# Nanobody swaps against a DUF7716 domain-containing protein

Target, the DUF7716 domain-containing protein from Sorangium cellulosum: MAKLLDLITNIDQLDREDVICAKPEWHPDSEARVFRLTEDCRVPDEATSLGYKYFLEVDIIRQVLEEFRSRPDASINEKCERIIHYATYDA

Starting nanobody, numbered straight along the chain: QVQLQESGGGLVQAGGSLRLSCAASGSISGVLAMTWYRQAPGKQREWVATMNYRGTIKYASSVEGRFTLSRDNAKNTVYLQMNSLKPEDTAVYYCNLPDRRGDYWGQGTQVTVSS

Predicted starting complex, target first:
């Protein structure tokens, strides 16, 4: 079972067309998985039936992580918490 | 919150054309796509066409080549140009905006294609 932290750590290995879904309540150790959206841009029934909720698009996570270019020493946990904050509050 | 208003439906003869509009009000920053569905009486709702947030457009096979989706970014409005209409296209057409946390739906606009 992948954790949200692990997927974010390896975000550059994921397909930019994919999305991450994670089981709430969201924290770095939340169970998370990669899905491809349906043609009408919906989470597949497979994901919702297993309790996953839409978290963020892979390319949006990469875009938010660009904030850390000026902070190369930021920890992966700090990056993950920033991403979770973004997903939770839609900031 | 987002509110959707469809317009442009009506009665048209087979072979004719209609242009549907879906205007969105409110913030669409979390919206994943703008999508059209249709539902004929006694049938399940059918996906018609989607434009995702990147601008990629996909069509159901039953309408591809006859329907064209486009967008006016200044107006937050999506258009469905429907050409070569057939009686089988008769339905209520619904605009839908899937969001990360839920869905927004319009009330629908009736399209009736007569023989």
């Amino acid at each position: 079972m992948a954790k949200l932290l692990d997927l974010i750590t390896n975000i550059d290995q994921l397909d930019r067309e994919d999305v991450i879904c994670a089981k709430p309540e969201w924290h770095p150790d939340s169970e998370a998985r990669v899905f491809r959206l349906t043609e009408d841009c919906r989470v597949p029934d497979e994901a919702t039936s297993l309790g996953y909720k839409y978290f963020l698009e892979v390319d949006i996570i990469r875009q938010v992580l660009e904030e850390f270019r000026s902070r190369p020493d930021a920890s992966i946990n700090e990056k993950c918490e920033r991403i979770i904050h973004y997903a939770t509050y839609d900031a | 919150q987002v509110q959707l208003q469809e317009s442009g439906g009506g009665l048209v003869q087979a072979g004719g054309s209609l242009r549907l509009s879906c205007a969105a009000s409110g913030s669409i920053s979390g919206v994943l796509a703008m999508t059209w569905y249709r539902q004929a009486p006694g049938k399940q709702r059918e996906w018609v066409a989607t434009m995702n947030y990147r601008g990629t457009i996909k069509y159901a096979s039953s309408v591809e080549g006859r329907f064209t989706l486009s967008r006016d970014n200044a107006k937050n409005t999506v258009y469905l140009q429907m050409n070569s209409l057939k009686p089988e296209d008769t339905a209520v057409y619904y605009c839908n905006l899937p969001d990360r946390r839920g869905d927004y739906w319009g009330q629908g606009t009736q399209v009736t294609v007569s023989s």

Every structure and binding effect described here is a computed prediction; none has been measured.

## Arg54 to Phe, Arg100 to Tyr, Arg101 to Ile, Asp103 to Thr

The reference is the starting nanobody. In CDR2, its Arg54 pairs with the target's Glu17 and Asp59 and hydrogen-bonds to the backbone of target Arg16. In CDR3, Arg100 lies on target Tyr54 and Leu56 and pairs with Glu57, Arg101 only grazes Ala87, and Asp103 pairs with Arg42. Is the variant with all four swaps predicted to bind the target more strongly?

No, it is predicted to bind far more weakly, and the reference stays. The model finds no reliable placement for the new side chains. A likely reason is charge: none of the four newcomers can replace the salt bridges that Arg54, Arg100 and Asp103 make.

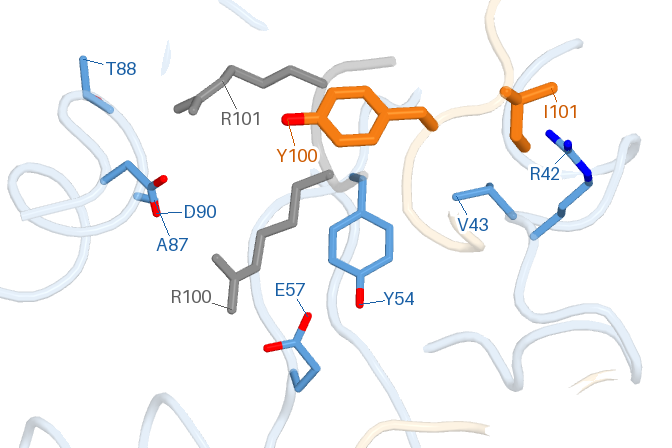
Arg100 to Tyr and Arg101 to Ile laid onto the earlier design's pose, with old side chains gray, new ones orange and target residues blue, including Tyr54, Glu57, Ala87 and Asp90. Throughout, dashed lines are the polar contacts of just the one model drawn; the discussion ignores those that don't recur across predictions.

## Ala33 to Leu, Arg54 to Lys

Ala33, in CDR1, sits against target Cys41. Arg54 is again the CDR2 residue that bridges target Glu17 and Asp59. Is this pair of swaps deleterious to binding of the target?

Yes, strongly deleterious by prediction, so neither is kept. The modelled complex is too uncertain to give contacts for Leu33 or Lys54. Lysine keeps the positive charge, so lost charge is not the obvious cause; leucine's extra bulk beside Cys41 may be, though the trial doesn't separate the two.

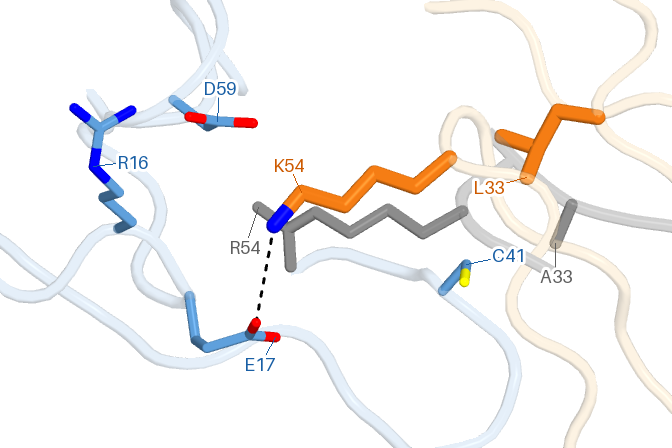
Arg54 to Lys and Ala33 to Leu, with target Arg16, Glu17, Cys41 and Asp59.

## Ser29 to Thr, Ala33 to Gly, Tyr53 to Arg, Pro98 to Leu

Ser29, in CDR1, has no steady contact with the target, while Ala33 rests on Cys41. Tyr53, in CDR2, packs against target Glu57 and hydrogen-bonds to Asp59. Pro98, in CDR3, makes only slight contact with Asp40 and Cys41. Where does the variant with these four swaps land relative to the reference?

Above it, according to the prediction, and all four swaps are carried forward. Arg53 now bridges target Glu57 and Asp59 and lies on Ile60, and Leu98 packs against Cys41 and Arg42. Thr29 still finds no steady partner, and Gly33 touches Cys41 only lightly. There are losses too: Arg54 gives up its bridge to Glu17, Arg100 its bridge to Glu57, and Trp47 its packing on Asp40. The gain plausibly reflects a positive side chain meeting two acidic ones, but the swaps came together and none can claim the credit.

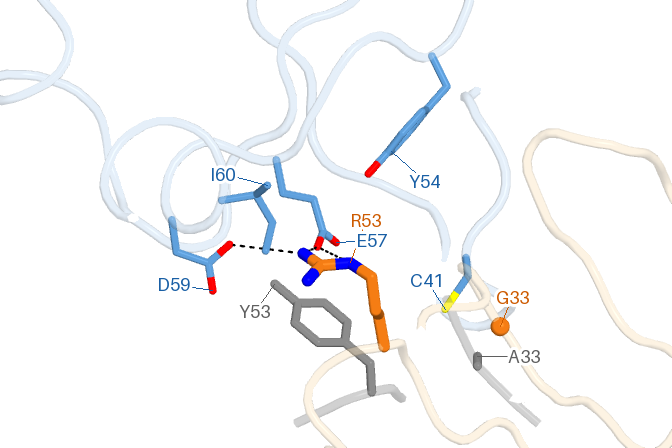
Tyr53 to Arg and Ala33 to Gly, with target Cys41, Tyr54, Glu57, Asp59 and Ile60.

## Leu32 to Ser, Asn52 to Asp

Leu32, in CDR1, packs against target Tyr54. Asn52, in CDR2, comes just within reach of Cys41. Is complex formation with the target favoured or disfavoured by these two swaps?

Disfavoured, and heavily, in the model's judgment; the reference is unchanged. No dependable contacts can be read for either new residue. Serine is small and polar, so it probably offers Tyr54 much less to pack against than leucine does. What Asp52 contributes is unclear.

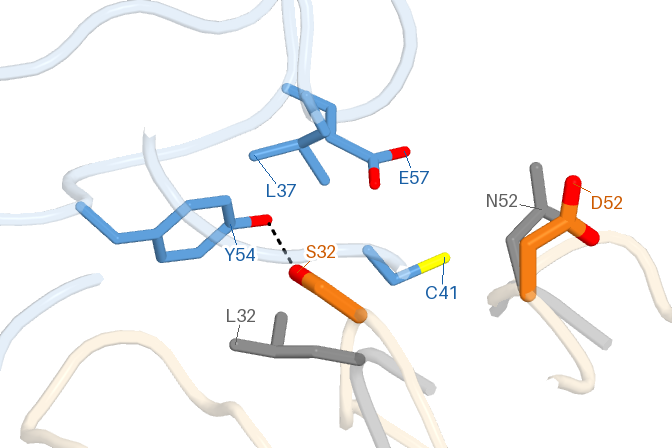
Leu32 to Ser and Asn52 to Asp, with target Leu37, Cys41, Tyr54 and Glu57.

## Leu32 to Phe, Leu98 to Gly

Both leucines are packing residues: Leu32 on target Tyr54, Leu98 on Cys41 and Arg42. Is the variant with both swaps predicted to bind the target more strongly?

No, the prediction is far weaker binding, and both leucines stay. Phe32 actually spreads over more of the target, reaching Leu37, Val43 and Tyr54. Thr35 gains a hydrogen bond to the backbone of Asp40, and Trp47 regains its packing there. Against that, Gly98 has no side chain to pack with, the likeliest cost, and Tyr37 loses its hydrogen bond to Arg42.

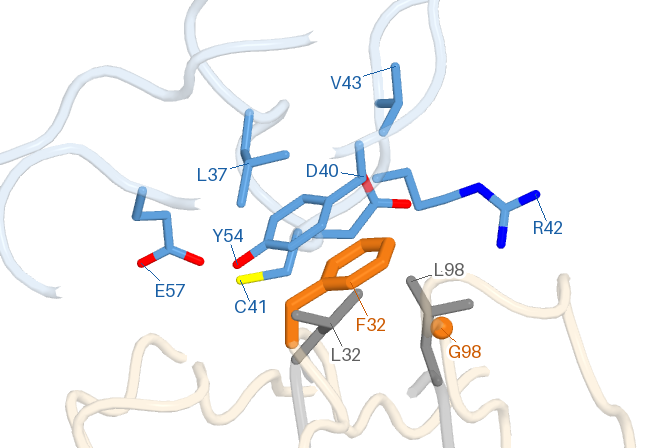
Leu32 to Phe and Leu98 to Gly, with target Leu37, Asp40, Cys41, Arg42, Val43, Tyr54 and Glu57.

## Thr29 to Phe, Gly33 to Ala, Asn52 to Asp, Leu98 to Pro

Two of these swaps, at 33 and 98, restore residues of the starting nanobody. In the reference, Thr29 has no steady contact, Gly33 and Asn52 each touch target Cys41 lightly, and Leu98 packs on Cys41 and Arg42. Is the set deleterious to binding of the target?

Yes, it is predicted to be deleterious, though less severely than the pair just before, and nothing is carried forward. Ala33 packs on Cys41 again and Trp47 on Asp40, while Phe29 merely brushes Ala91 and Asp52 does no more than Asn52 did. Pro98 retreats to a faint touch on Asp40 and Cys41. Its smaller side chain probably gives up packing that leucine supplied.

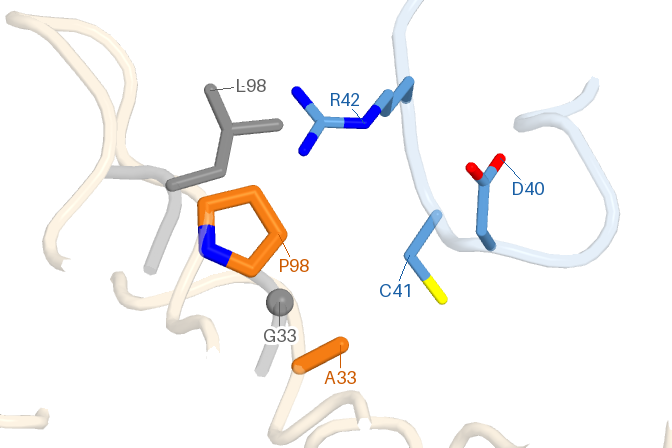
Leu98 to Pro and Gly33 to Ala, with target Asp40, Cys41 and Arg42.

## Arg100 to Leu, Asp103 to Glu

In the present reference, Arg100 lies across target Tyr54, Ala87 and Ala91 and hydrogen-bonds to the backbone of Ala87. Asp103 pairs with Arg42. Where does the variant with both swaps land relative to the reference?

Below it, on the model's estimate, so the reference holds. Glu103 keeps the bridge to Arg42, as its matching charge would suggest. Leu100 keeps only the packing on Tyr54; an uncharged, nonpolar side chain cannot replace arginine's hydrogen bond, which may explain part of the loss. Elsewhere, Arg53 loses its bridge to Glu57 and Asn96 its hydrogen bond to Arg42.

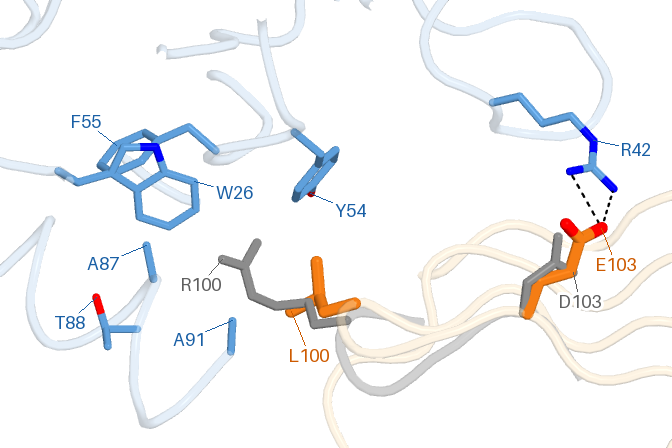
Arg100 to Leu and Asp103 to Glu, with target Trp26, Arg42, Tyr54, Phe55, Ala87, Thr88 and Ala91.

## Thr50 to Tyr, Arg54 to Trp, Arg100 to Asp, Asp103 to Tyr

Thr50, in CDR2, packs on target Asp40. Arg54 now bridges Glu57 and Asp59, despite sitting near the like-charged Arg16. Arg100 covers Tyr54, Ala87 and Ala91, and Asp103 pairs with Arg42. Is complex formation with the target favoured or disfavoured by these four swaps?

Strongly disfavoured, the prediction says, and the reference remains. The model cannot place the altered residues with any assurance. Tryptophan and tyrosine carry no charge to replace the bridges at 54 and 103, a probable source of trouble, but four simultaneous swaps leave the blame shared.

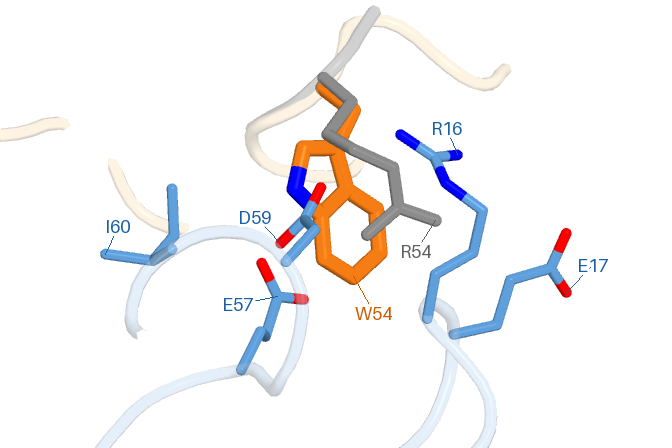
Arg54 to Trp laid onto the earlier design's pose, with target Arg16, Glu17, Glu57, Asp59 and Ile60.

## Arg53 to Val, Arg54 to His, Leu98 to Ile, Arg100 to Ser

Arg53 and Arg54 both bridge target Glu57 and Asp59. Leu98 packs on Cys41 and Arg42, and Arg100 reaches Tyr54, Ala87 and Ala91. Is the variant carrying all four swaps predicted to bind the target more strongly?

No, far weaker binding is expected, and none of the swaps is adopted. The predicted pose is too unsure to show what the replacements touch. Three arginines disappear at once from a binder facing an acidic patch, so weakened charge attraction is a reasonable suspicion.

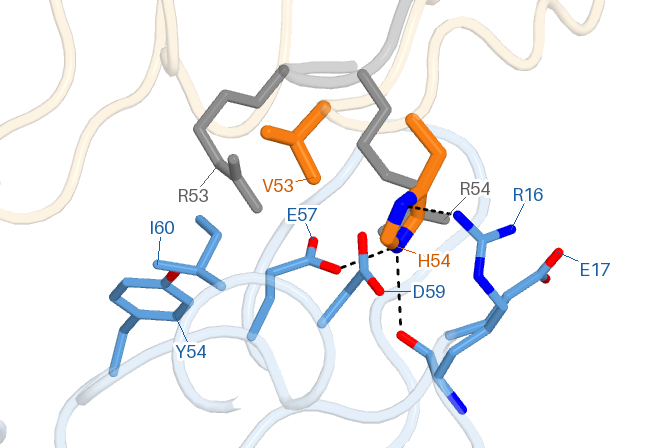
Arg54 to His and Arg53 to Val, with target Arg16, Glu17, Tyr54, Glu57, Asp59 and Ile60.

## Leu32 to Ile, Gly102 to Asn

Leu32 packs on target Tyr54. Gly102, in CDR3, has no steady contact with the target. Is this pair of swaps deleterious to binding of the target?

No; it is predicted to be advantageous, and both swaps join the reference. Ile32 packs on Cys41 as well as Tyr54, and Trp47 regains its packing on Asp40. Asn102 still touches nothing steadily. Isoleucine is as greasy as leucine but branches closer to the backbone, which may suit this spot; the trial cannot rule out a share for Asn102.

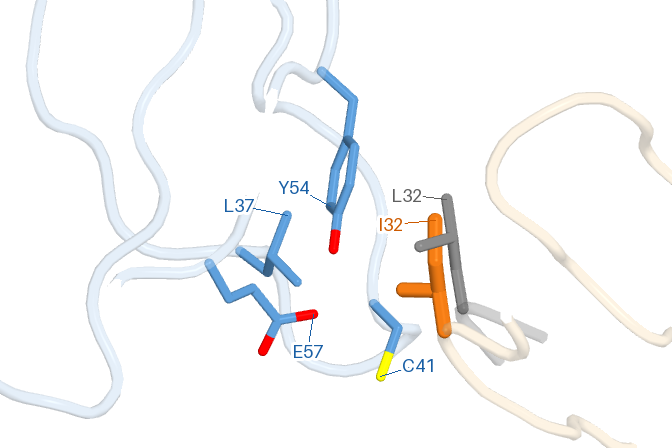
Leu32 to Ile, with target Leu37, Cys41, Tyr54 and Glu57.

## Thr35 to Arg, Arg53 to Tyr

Thr35, at the end of CDR1, barely meets target Asp40. Arg53 bridges Glu57 and Asp59 and packs on Glu57 and Ile60. Where does the variant with both swaps land relative to the reference?

Far below it, by prediction, and the reference stands. The new contacts look respectable: Arg35 packs on Asp40 and hydrogen-bonds to its backbone, Arg100 bridges Glu57, Leu98 packs on Cys41, and Arg54 packs on Arg16. But Tyr53 holds only Glu57, Ile32 loses Cys41, and Tyr37 loses both its packing on Asp40 and its hydrogen bond to Arg42. Arg35 is much larger than threonine and may push its neighbours out of place.

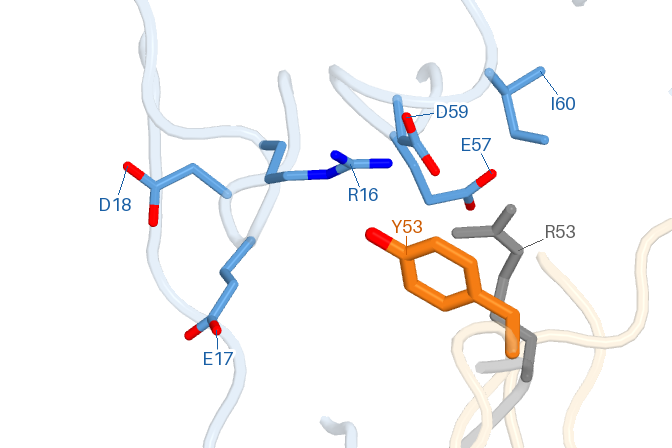
Arg53 to Tyr, with target Arg16, Glu17, Asp18, Glu57, Asp59 and Ile60.

## Arg53 to Asn, Asn96 to Asp, Leu98 to Gln, Arg100 to Met

Arg53 bridges target Glu57 and Asp59. In CDR3, Asn96 hydrogen-bonds to Arg42, Leu98 packs on Arg42, and Arg100 packs on Tyr54 and Leu56 while bridging Asp90. Is complex formation with the target favoured or disfavoured by this set?

Disfavoured by a wide margin, as modelled, so all four original residues are kept. No trustworthy contacts emerge for the new ones. Methionine can still pack but has no charge to offer Asp90, which may be part of the problem.

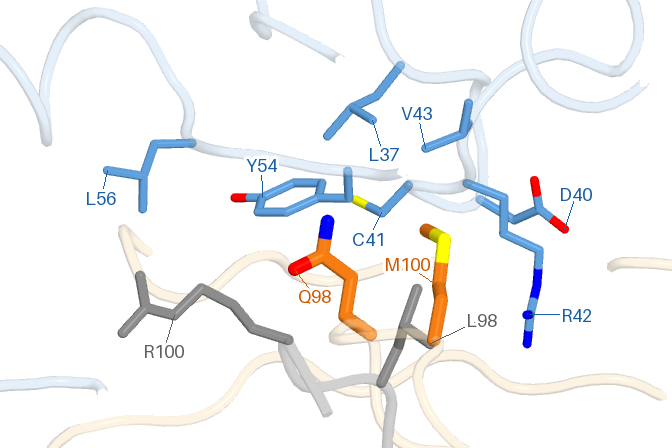
Arg100 to Met and Leu98 to Gln laid onto the earlier design's pose, with target Leu37, Asp40, Cys41, Arg42, Val43, Tyr54 and Leu56.

## Ile32 to Leu, Asn96 to Gly, Arg100 to Tyr, Asp103 to Asn

Ile32 packs on target Cys41 and Tyr54. Asn96 and Asp103 both hold Arg42, one by a hydrogen bond and the other by a salt bridge. Arg100 bridges Asp90. Is this variant predicted to bind the target more strongly?

No, much weaker binding is predicted, and the reference is kept. The interface is not resolved well enough to say where the new side chains go. Gly96 has no side chain and Asn103 no charge, so the hold on Arg42 probably suffers.

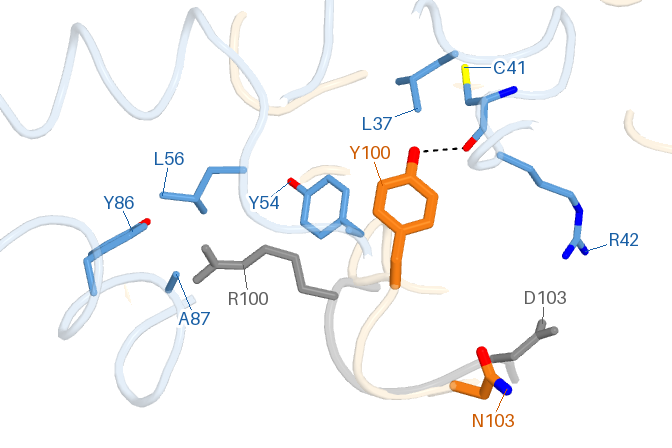
Arg100 to Tyr and Asp103 to Asn, with target Leu37, Cys41, Arg42, Tyr54, Leu56, Tyr86 and Ala87.

## Thr29 to Ser, Arg53 to Ser, Asp99 to Gly, Arg101 to His

Thr29 hydrogen-bonds to target Asp90 in the current reference. Arg53 bridges Glu57 and Asp59, Asp99 has no steady contact, and Arg101 hydrogen-bonds to the backbone of Thr88. Is the set deleterious to binding of the target?

No, it is predicted to be about neutral, and the reference is retained. Ser29 and Ser53 keep only faint contact with Asp90 and Glu57, and Arg54 loses its bridge to Glu57. In return, His101 hydrogen-bonds to the backbone of both Ala87 and Thr88, Leu98 packs on Cys41, and Arg100 bridges Glu57, though it no longer packs on Asp90. The new charge pair at Glu57 may offset those lost there.

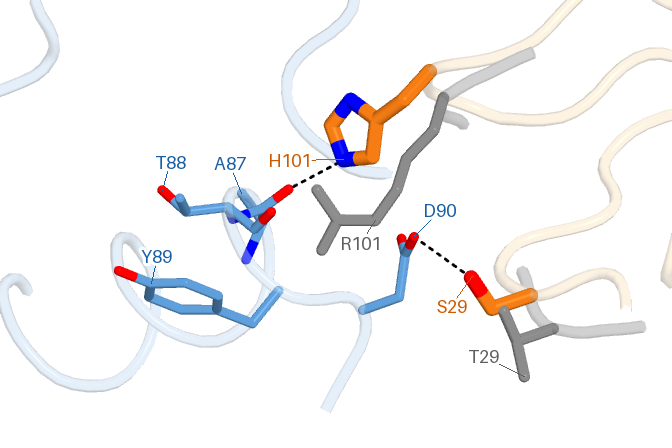
Arg101 to His and Thr29 to Ser, with target Ala87, Thr88, Tyr89 and Asp90.

## Thr29 to Ile, Ile32 to Leu, Arg54 to Lys, Arg100 to Pro

Thr29 hydrogen-bonds to target Asp90, and Ile32 packs on Cys41 and Tyr54. Arg54 bridges Glu57 and Asp59, and Arg100 bridges Asp90. Where does the variant with these four swaps land relative to the reference?

Far below it in the predicted ranking, so nothing changes. The new residues have no reliable modelled position. Neither isoleucine at 29 nor proline at 100 can make the polar contacts with Asp90 that the originals made, a plausible reason for the drop.

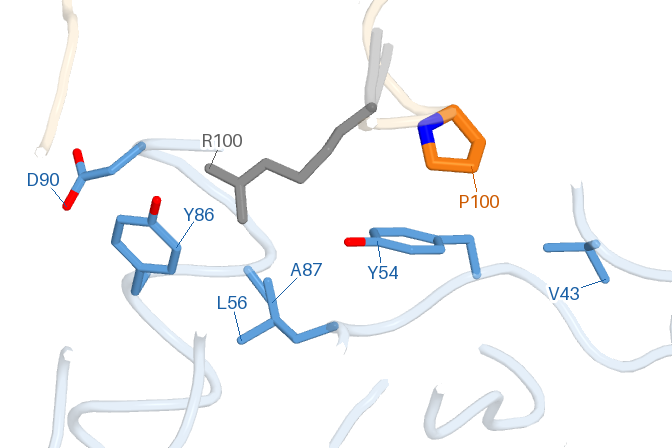
Arg100 to Pro, with target Val43, Tyr54, Leu56, Tyr86, Ala87 and Asp90.

## Gly33 to Arg, Asn96 to Asp

Gly33 lightly touches target Cys41, and Asn96 hydrogen-bonds to Arg42. Is complex formation with the target favoured or disfavoured by these two swaps?

Sharply disfavoured, on the computed ranking, and both original residues stay. The contacts of Arg33 and Asp96 cannot be read with confidence. Arginine is far larger than glycine and may not fit against Cys41. Asp96 is harder to explain, since its charge should attract Arg42.

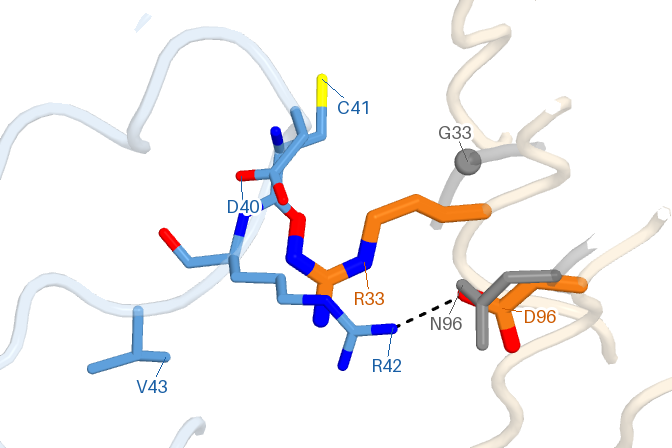
Gly33 to Arg and Asn96 to Asp, with target Asp40, Cys41, Arg42 and Val43.

## Ile32 to Phe, Asn52 to Phe

Ile32 packs on target Cys41 and Tyr54, and Asn52 only skims Cys41. Is the variant with two phenylalanines predicted to bind the target more strongly?

No, it is predicted to bind far more weakly, and the reference is unchanged. The model gives no firm position for either ring. Both are larger than the residues they replace, so crowding around Cys41 is a fair guess.

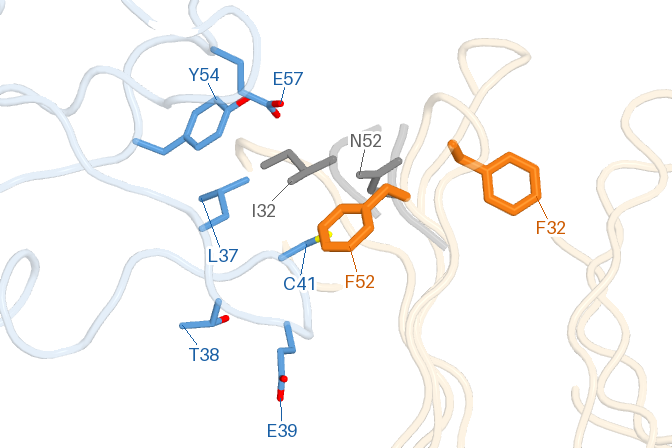
Ile32 to Phe and Asn52 to Phe laid onto the earlier design's pose, with target Leu37, Thr38, Glu39, Cys41, Tyr54 and Glu57.

## Ile32 to Leu, Thr50 to Asn, Asn96 to Asp, Arg100 to Glu

Ile32 packs on target Cys41 and Tyr54, and Thr50 on Asp40 and Cys41. Asn96 hydrogen-bonds to Arg42, and Arg100 bridges Asp90. Is this set of swaps deleterious to binding of the target?

Yes, severely so by prediction, and the reference survives intact. No contacts can be assigned with confidence. Glu100 puts a negative charge where arginine met Asp90, so repulsion is a likely contributor.

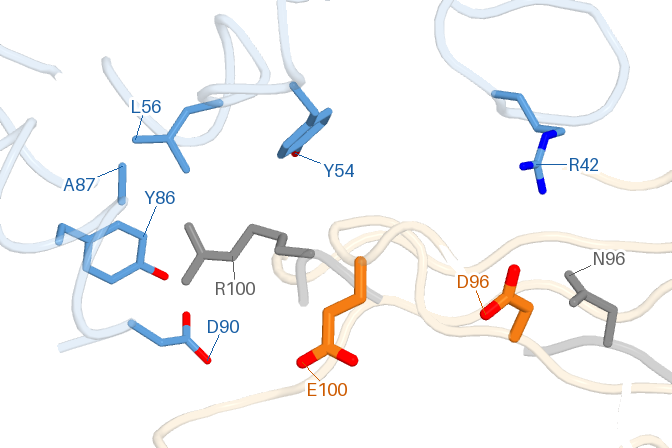
Arg100 to Glu and Asn96 to Asp, with target Arg42, Tyr54, Leu56, Tyr86, Ala87 and Asp90.

## The best design overall

The last reference is the best design overall, and it is predicted to bind far better than the starting nanobody. It carries Thr29, Ile32, Gly33, Arg53, Leu98 and Asn102.

The best design: QVQLQESGGGLVQAGGSLRLSCAASGSITGVIGMTWYRQAPGKQREWVATMNRRGTIKYASSVEGRFTLSRDNAKNTVYLQMNSLKPEDTAVYYCNLLDRRNDYWGQGTQVTVSS

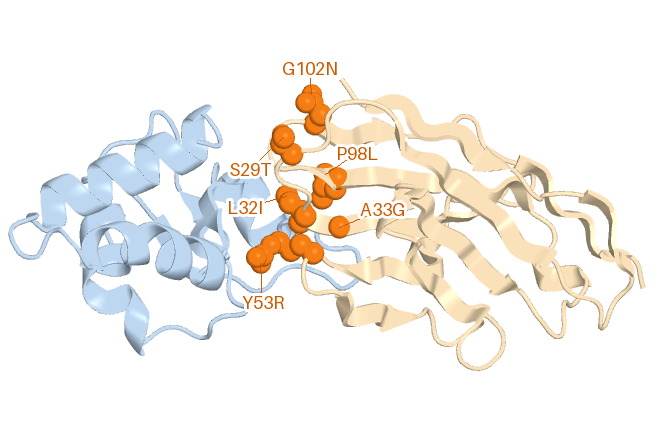
The whole final complex, target pale blue and binder pale orange, with the side chains that differ from the start as orange spheres.

## What does this target want from a binder?

The predictions favor positive charge towards the target's acidic residues Glu17, Glu57, Asp59 and Asp90. Arg54 and Arg100 look most important: every variant that replaces either is predicted to be worse, even with lysine at 54, though always alongside other swaps. Arg53 belongs to the best design, yet a set containing Ser53 comes out about level, so it seems helpful rather than essential.

Target Arg42 wants the reverse. Asp103 bridges it and Asn96 hydrogen-bonds to it, and no set that changes either does well. Glu103 keeps the bridge but still appears in a weaker variant.

Around Cys41 and Tyr54, the predictions favor compact, greasy side chains: isoleucine at 32 and leucine at 98. Serine or phenylalanine at 32, and glycine, proline, isoleucine or glutamine at 98, all appear in weaker variants. Position 33 seems to want to stay small, with glycine in the best design and leucine or arginine in much weaker ones.

What is best avoided, then, is stripping out the arginines at 54 and 100, placing acid at 100, or adding bulk at 33. Because swaps were nearly always combined, these are leanings rather than isolated effects, and whether any of these designs truly binds is unknown.